# Designing a nanobody against the endoribonuclease YbeY

The target is YbeY from Halieaceae, a bacterial endoribonuclease.

Target sequence: MTARVTIDRNTHVPTPADGLIKAWTTETLAASSRGKVEYPEICIRITDKEEAAHFNKVYRSKTQATNVLSFPADLPPGTPSGLLGDLVICAQVVQQEAKLQNKSEEAHWAHMVIHGVLHLLGHDHQVPTDADAMEALEVELLERFSFPNPYELTESSEGAQP

Starting nanobody: EVQLVESGGGLVQPGGSLRLSCVGSGRTDSLLIQGWYRQAPGQEPEFLARIAWDGSTNYADSVKGRFTISRDLAKSTVYLQMDYLKPEDTAVYYCNALDYARERHAWGQGTQVTVSS

Modelled complex:
Amino acid sequence: MTARVTIDRNTHVPTPADGLIKAWTTETLAASSRGKVEYPEICIRITDKEEAAHFNKVYRSKTQATNVLSFPADLPPGTPSGLLGDLVICAQVVQQEAKLQNKSEEAHWAHMVIHGVLHLLGHDHQVPTDADAMEALEVELLERFSFPNPYELTESSEGAQP
Amino acid sequence: EVQLVESGGGLVQPGGSLRLSCVGSGRTDSLLIQGWYRQAPGQEPEFLARIAWDGSTNYADSVKGRFTISRDLAKSTVYLQMDYLKPEDTAVYYCNALDYARERHAWGQGTQVTVSS
Repeated sequence: MTARVTIDRNTHVPTPADGLIKAWTTETLAASSRGKVEYPEICIRITDKEEAAHFNKVYRSKTQATNVLSFPADLPPGTPSGLLGDLVICAQVVQQEAKLQNKSEEAHWAHMVIHGVLHLLGHDHQVPTDADAMEALEVELLERFSFPNPYELTESSEGAQP
Repeated sequence: EVQLVESGGGLVQPGGSLRLSCVGSGRTDSLLIQGWYRQAPGQEPEFLARIAWDGSTNYADSVKGRFTISRDLAKSTVYLQMDYLKPEDTAVYYCNALDYARERHAWGQGTQVTVSS
């Protein structure tokens, strides 16, 4: 499976190399059976905290932490397309969350990218059973890249969250 | 709740120029990134250009140097200036935007551009 991943950066905070982000995206696409697109297309914008804060201030609805936003393309019915949608990821929030949760920045970035791509594929975590399935897939994908389970509770771990 | 309407399409000769407009109405202050795609019959939609909230732009390699995206915030309008048009540019052109409030894309109805040989 060959995916077109376009990455656009507007931040001075260090972020993972394009190759890493593309690998995480491609593996997530391959692991999910949702959609039948042979050549999926995803656009990723990496922003700073000012842009993320502006939109959160304007819209205070049920947006979780402002680390990653997913915008599915939602093309009209009957329009075959590989365009899945866009991710907008705030680099400063991802960096701060990694620090607060004692995670490596790379592990937390991988989790955010995988999480966002699963949302573009139609996975959802608003209902407990859907959340369990989505989190299980996230853990499986992270393990393929040798990252620990971010939801681990076996060591009485506190606060492992996306 | 956001509506996008394209205009400016039409018939143009190879080598000519055309300027598309995309007028937004409704809660246009919720639009994060705005851009243009095109779709020829029987083909996948193709990303062309986008302009982000901070004014930064991004272009597909196929149109870089020939197409220019710009905007007029006061008119809630995004433009696509297309120069050196080729028959291969014949397609329906769609503007779109990332609607932050709805966490989805908003799409226009499309405008036909035909580059006759």

The site on the target spans a helix bearing H54, F55 and Y59, strands carrying hydrophobic L69 and F71 and charged D8, R45 and D86, and a loop from A73 to L83. Numbering is sequential along each chain, with no antibody scheme.

All structures and outcomes here are computed predictions, not laboratory measurements. Each design is made from, and compared with, the best so far, called the reference, which is initially the starting nanobody.

## 1. Position 104

What does R to L at position 104, in CDR3, do?

Predicted affinity stays about the same, so the reference stands. The arginine only grazes target F71, P72 and D74, and leucine grazes just F71, suggesting that little is at stake.

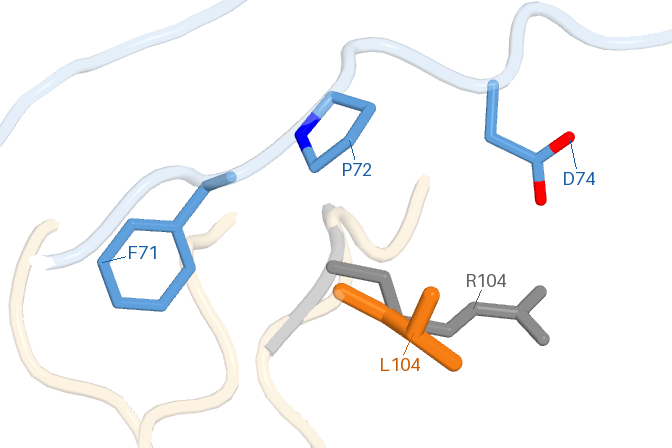
R to L at position 104 near target F71, P72 and D74, with the old side chain gray, the new one orange and target residues blue. Dashes in these pictures mark polar contacts in a single prediction; the discussion ignores those that don't recur across predictions.

## 2. Position 32

How does L to F at position 32, in CDR1, fare?

It is predicted to bind about as tightly and is not kept. Leucine rests against target E51, F55 and V88. Phenylalanine retains F55 and V88, so either hydrophobic side chain seems to serve.

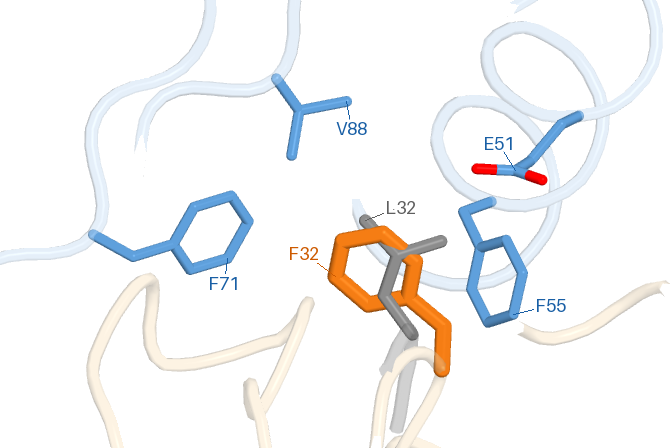
L to F at position 32, with target E51, F55, F71 and V88.

## 3. Position 29

Does D to E at position 29, in CDR1, matter?

Predicted affinity hardly moves, and aspartate stays. It lightly brushes target F55, V58 and Y59, while the longer glutamate brushes only F55. Neither acid is much engaged in this setting.

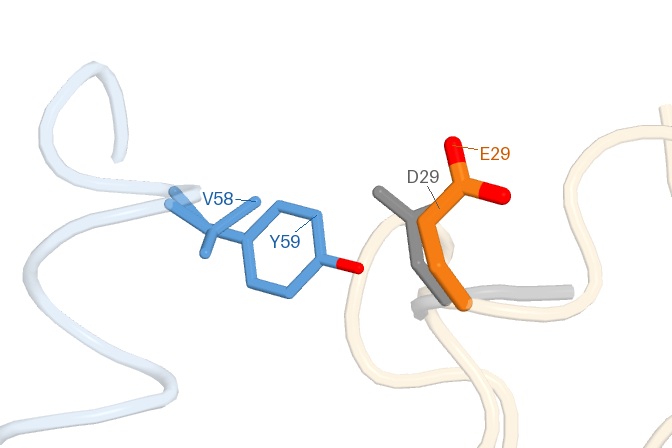
D to E at position 29, with target V58 and Y59.

## 4. Position 105

What follows from H to M at position 105, in CDR3?

The mutation is predicted to improve binding, and this design becomes the reference. Histidine lies against target F71, P72 and A73, hydrogen bonding to D86 and the F71 backbone. Methionine gives up those bonds, keeps a backbone-to-backbone bond with target P72, and settles against A73, G85 and D86. Its flexible side chain may fit this surface better.

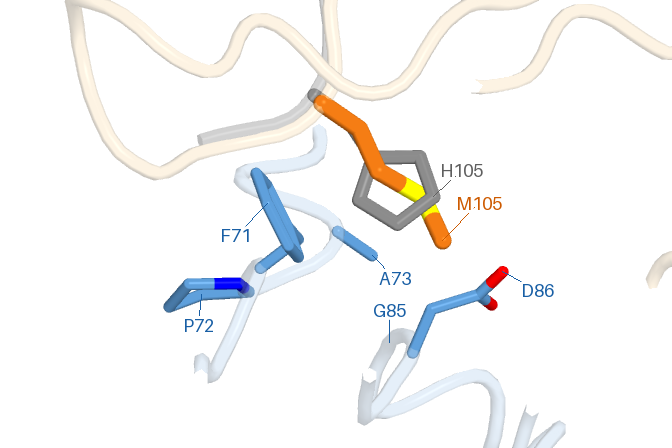
H to M at position 105, with target F71, P72, A73, G85 and D86.

## 5. Position 101

How does A to F at position 101, in CDR3, compare?

Binding is expected to be similar, so alanine remains. Both residues contact target Y59, and the mutant adds a hydrogen bond from its backbone to target K62. Neither that bond nor the ring brings an evident benefit.

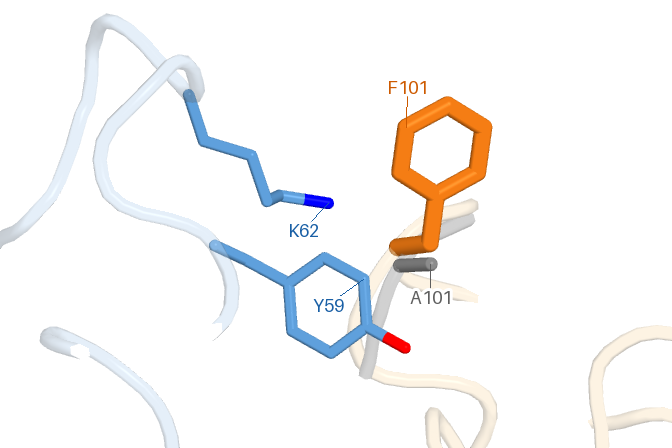
A to F at position 101, with target Y59 and K62.

## 6. Position 105

What is the effect of M to R at position 105?

Predicted affinity decreases, and methionine stays. Arginine keeps the bond to target P72 and the contact with A73, but exchanges packing against G85 and D86 for a salt bridge to D86. Binder R27 and E44 also lose contacts. The salt bridge may not repay the lost packing and the cost of stripping water from a charge.

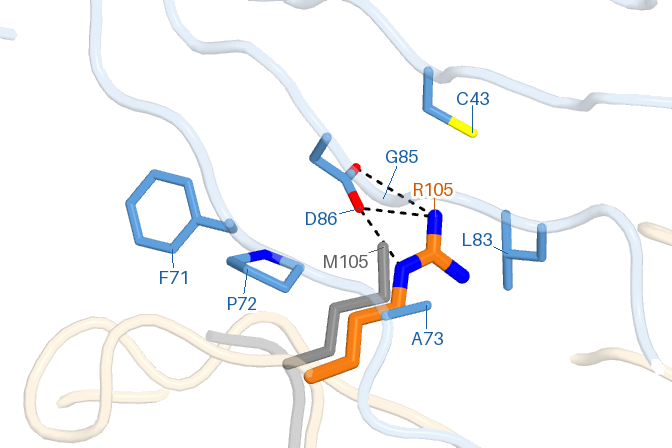
M to R at position 105, with target P72, A73, G85 and D86.

## 7. Position 101

What about A to V at position 101?

Predicted affinity is essentially unchanged, as is the reference. Valine loses alanine's contact with target Y59 and finds no stable replacement. With alanine, phenylalanine and valine faring alike, this side chain probably contributes little.

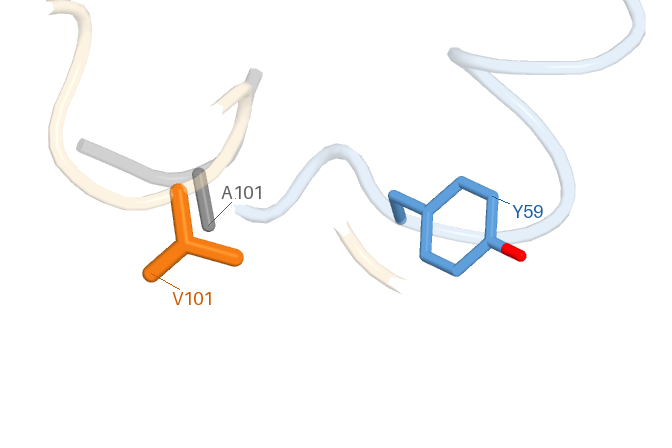
A to V at position 101, with target Y59.

## 8. Position 100

What does Y to R at position 100, in CDR3, do?

This design is expected to be a far weaker binder and is dropped. Tyrosine nestles among target F55, Y59, L69 and F71 and hydrogen bonds to N56. With arginine, the nanobody cannot be placed reliably, so its contacts are unknown. The largely aromatic pocket probably suits a ring much better than a charge.

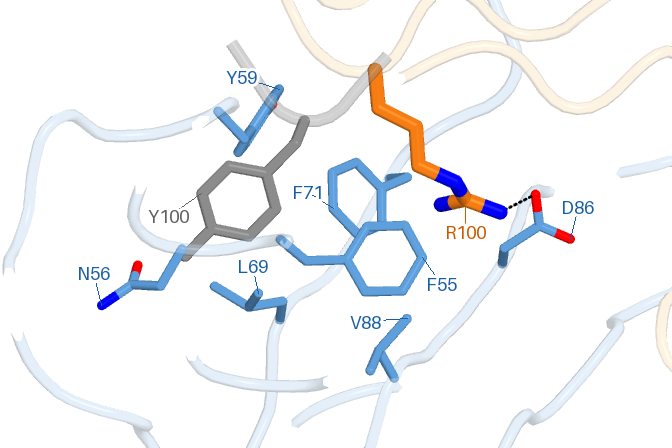
Y to R at position 100, with target F55, N56, Y59, L69 and F71.

## 9. Position 58

How does N to R at position 58, in CDR2, fare?

Predicted affinity increases, making this design the reference. Asparagine simply rests against target D8, whereas arginine forms a salt bridge with it, a plausible source of the gain. Elsewhere, binder Q34 gains a hydrogen bond to target D86, while CDR1 loses contacts with target Y59.

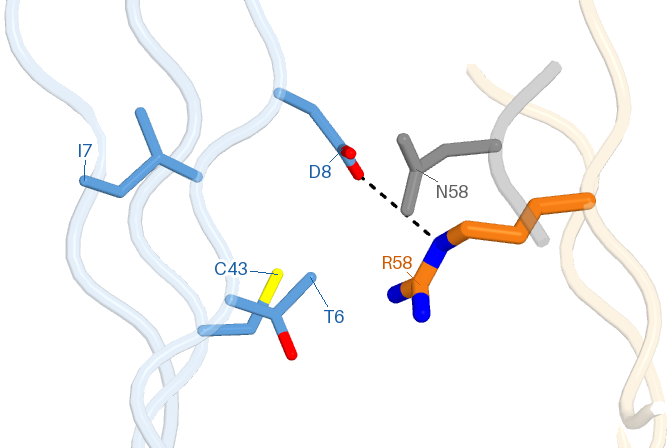
N to R at position 58, with target T6, I7, D8 and C43.

## 10. Position 104

What comes of R to N at position 104?

The design is predicted to bind about as well and is set aside. In the current reference, binder R104 forms a salt bridge with target D74. Asparagine substitutes a hydrogen bond, so the charge appears dispensable.

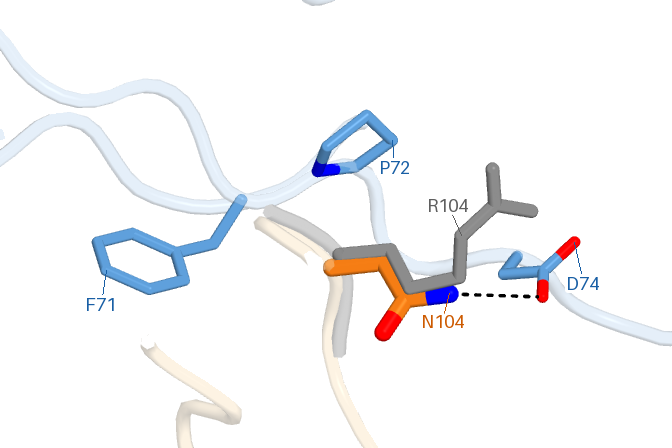
R to N at position 104, with target F71, P72 and D74.

## 11. Position 32

What happens with L to P at position 32?

Predicted affinity is far lower, so leucine stays. Its contact with target F55 disappears, the nanobody shifts on the target, and binder Q34 and P45 lose contacts too. Since phenylalanine is tolerated here, proline may both remove hydrophobic contact and distort CDR1 through its constrained backbone.

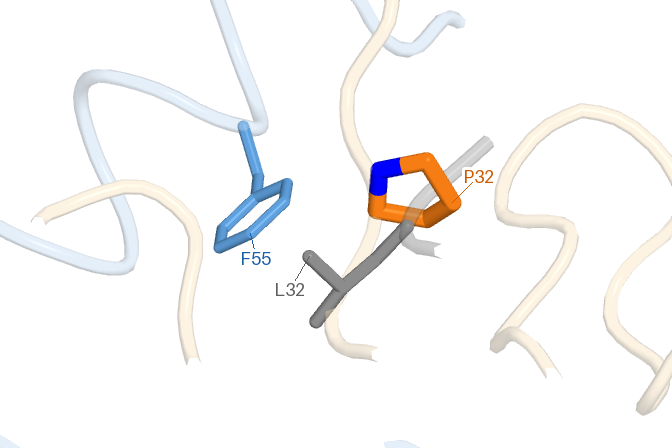
L to P at position 32, with target F55.

## 12. Positions 27, 54 and 102

What results from combining R to Y at position 27, D to A at position 54 and R to K at position 102?

Together they are predicted to impair binding, and none is kept. In CDR2, D54 hydrogen bonds to target N10 and forms a salt bridge with target R45, while alanine merely grazes N10. Binder positions 27 and 102 have little target contact before or after. Losing the aspartate is the likeliest cause, though no design isolates it.

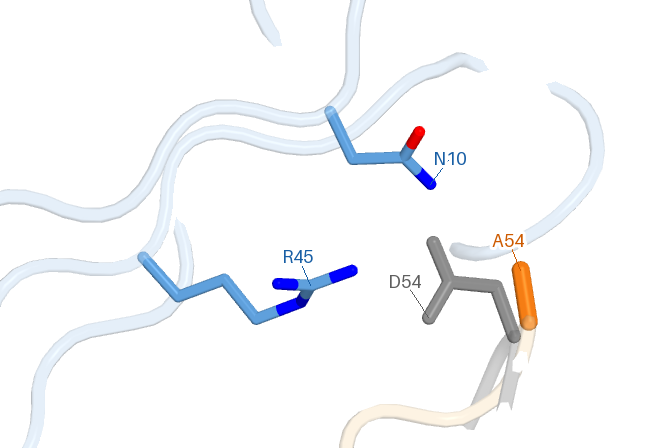
D to A at position 54, with target N10 and R45.

## 13. Positions 29, 34 and 98

How do D to L at position 29, Q to E at position 34 and L to G at position 98 fare together?

The design is predicted to bind far more weakly, and the reference stands. Glycine removes binder L98's packing against target F71 and D86. Glutamate loses binder Q34's hydrogen bond to D86 and may repel that acid. Position 29 loses only a faint contact with target V58, and binder R58's salt bridge also disappears. The mutations' separate effects cannot be told apart.

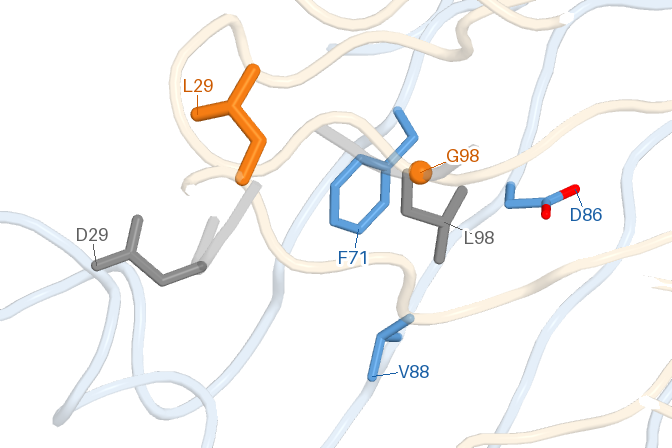
L to G at position 98 and D to L at position 29, with target F71, D86 and V88.

## 14. Position 52

Does A to V at position 52, in CDR2, change anything?

Predicted affinity is about level, so alanine remains. Valine makes fuller contact with target R45, but binder D54 loses its salt bridge to that residue. The gain and loss may cancel.

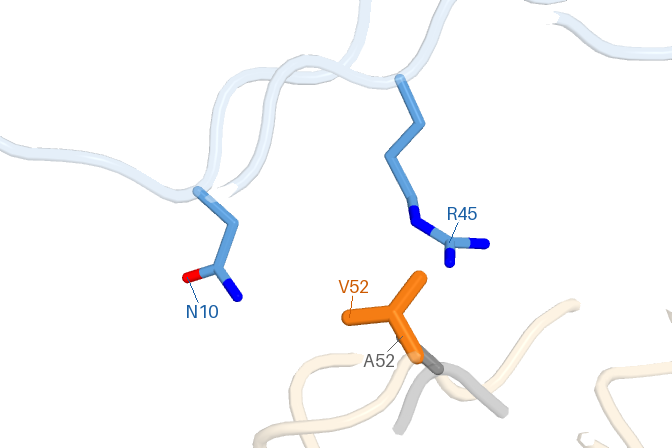
A to V at position 52, with target N10 and R45.

## 15. Positions 53, 103 and 105

What do W to Y at position 53, E to L at position 103 and M to N at position 105 do together?

This design is expected to be a stronger binder and becomes the reference. In CDR2, tyrosine keeps tryptophan's packing against target E51, H54 and F55, but loses the E50 contact and a hydrogen bond to H54. In CDR3, leucine sits against target R60, L69 and F71, where glutamate only skims the surface. Asparagine trades much of methionine's packing for hydrogen bonds to target D86 and the backbone of F71 and P72.

Elsewhere, CDR1 regains contacts with target Y59, while binder Q34's hydrogen bond and R58's salt bridge are lost. The new CDR3 contacts plausibly help, but no single mutation can be credited.

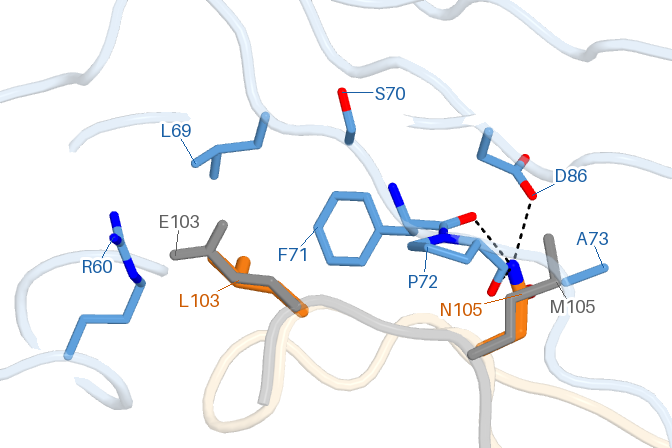
M to N at position 105 and E to L at position 103, with target R60, L69, F71, P72 and D86.

## 16. Position 29

How does D to V at position 29 compare?

Predicted affinity is lower, and aspartate stays. In this reference it hydrogen bonds to target H54, rests against Y59 and bonds to Y59 through its backbone. Valine keeps only a glancing contact with Y59. A position with little contact earlier seems to matter in these new surroundings.

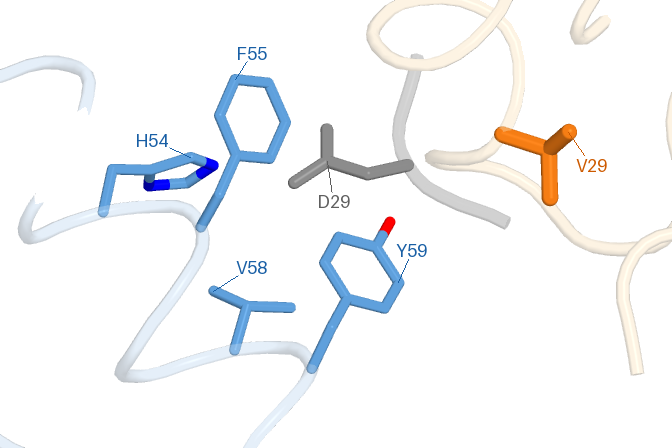
D to V at position 29, with target H54, F55, V58 and Y59.

## What this target wants from a binder

The best overall is design 15, predicted to bind far more tightly than the start, with a confidently modelled interface. It carries W to Y at position 53, N to R at position 58, E to L at position 103 and H to N at position 105.

Final nanobody: EVQLVESGGGLVQPGGSLRLSCVGSGRTDSLLIQGWYRQAPGQEPEFLARIAYDGSTRYADSVKGRFTISRDLAKSTVYLQMDYLKPEDTAVYYCNALDYARLRNAWGQGTQVTVSS

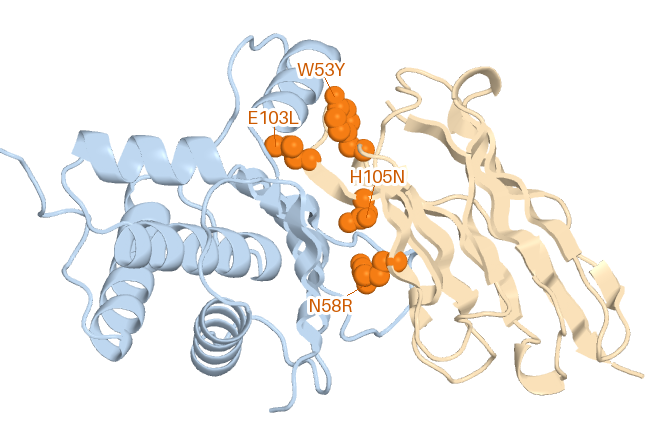
The final complex, with the target pale blue, the binder pale orange and side chains that differ from the start as orange spheres.

The predictions favor hydrophobic side chains over target F55, Y59, L69 and F71: aromatic Y100 on the binder, supported by leucine or phenylalanine at 32 and, on evidence from combined mutations, L98, L103 and a ring at 53.

Around this core, they favor aspartate at binder position 29 for target H54, probably aspartate at 54 for target R45, and arginine at 58, although it ends up against target T6 without its D8 salt bridge. Binder position 105 suits neutral methionine or, alongside its companion mutations, asparagine. Framework residues Y37, E44 and W107 contact the target loop but are untested, while binder positions 101 and 104 tolerate the substitutions tried.

The predictions argue against arginine at binder positions 100 and 105, proline at 32 and valine at 29, and less certainly against alanine at 54, glycine at 98 and glutamate at 34.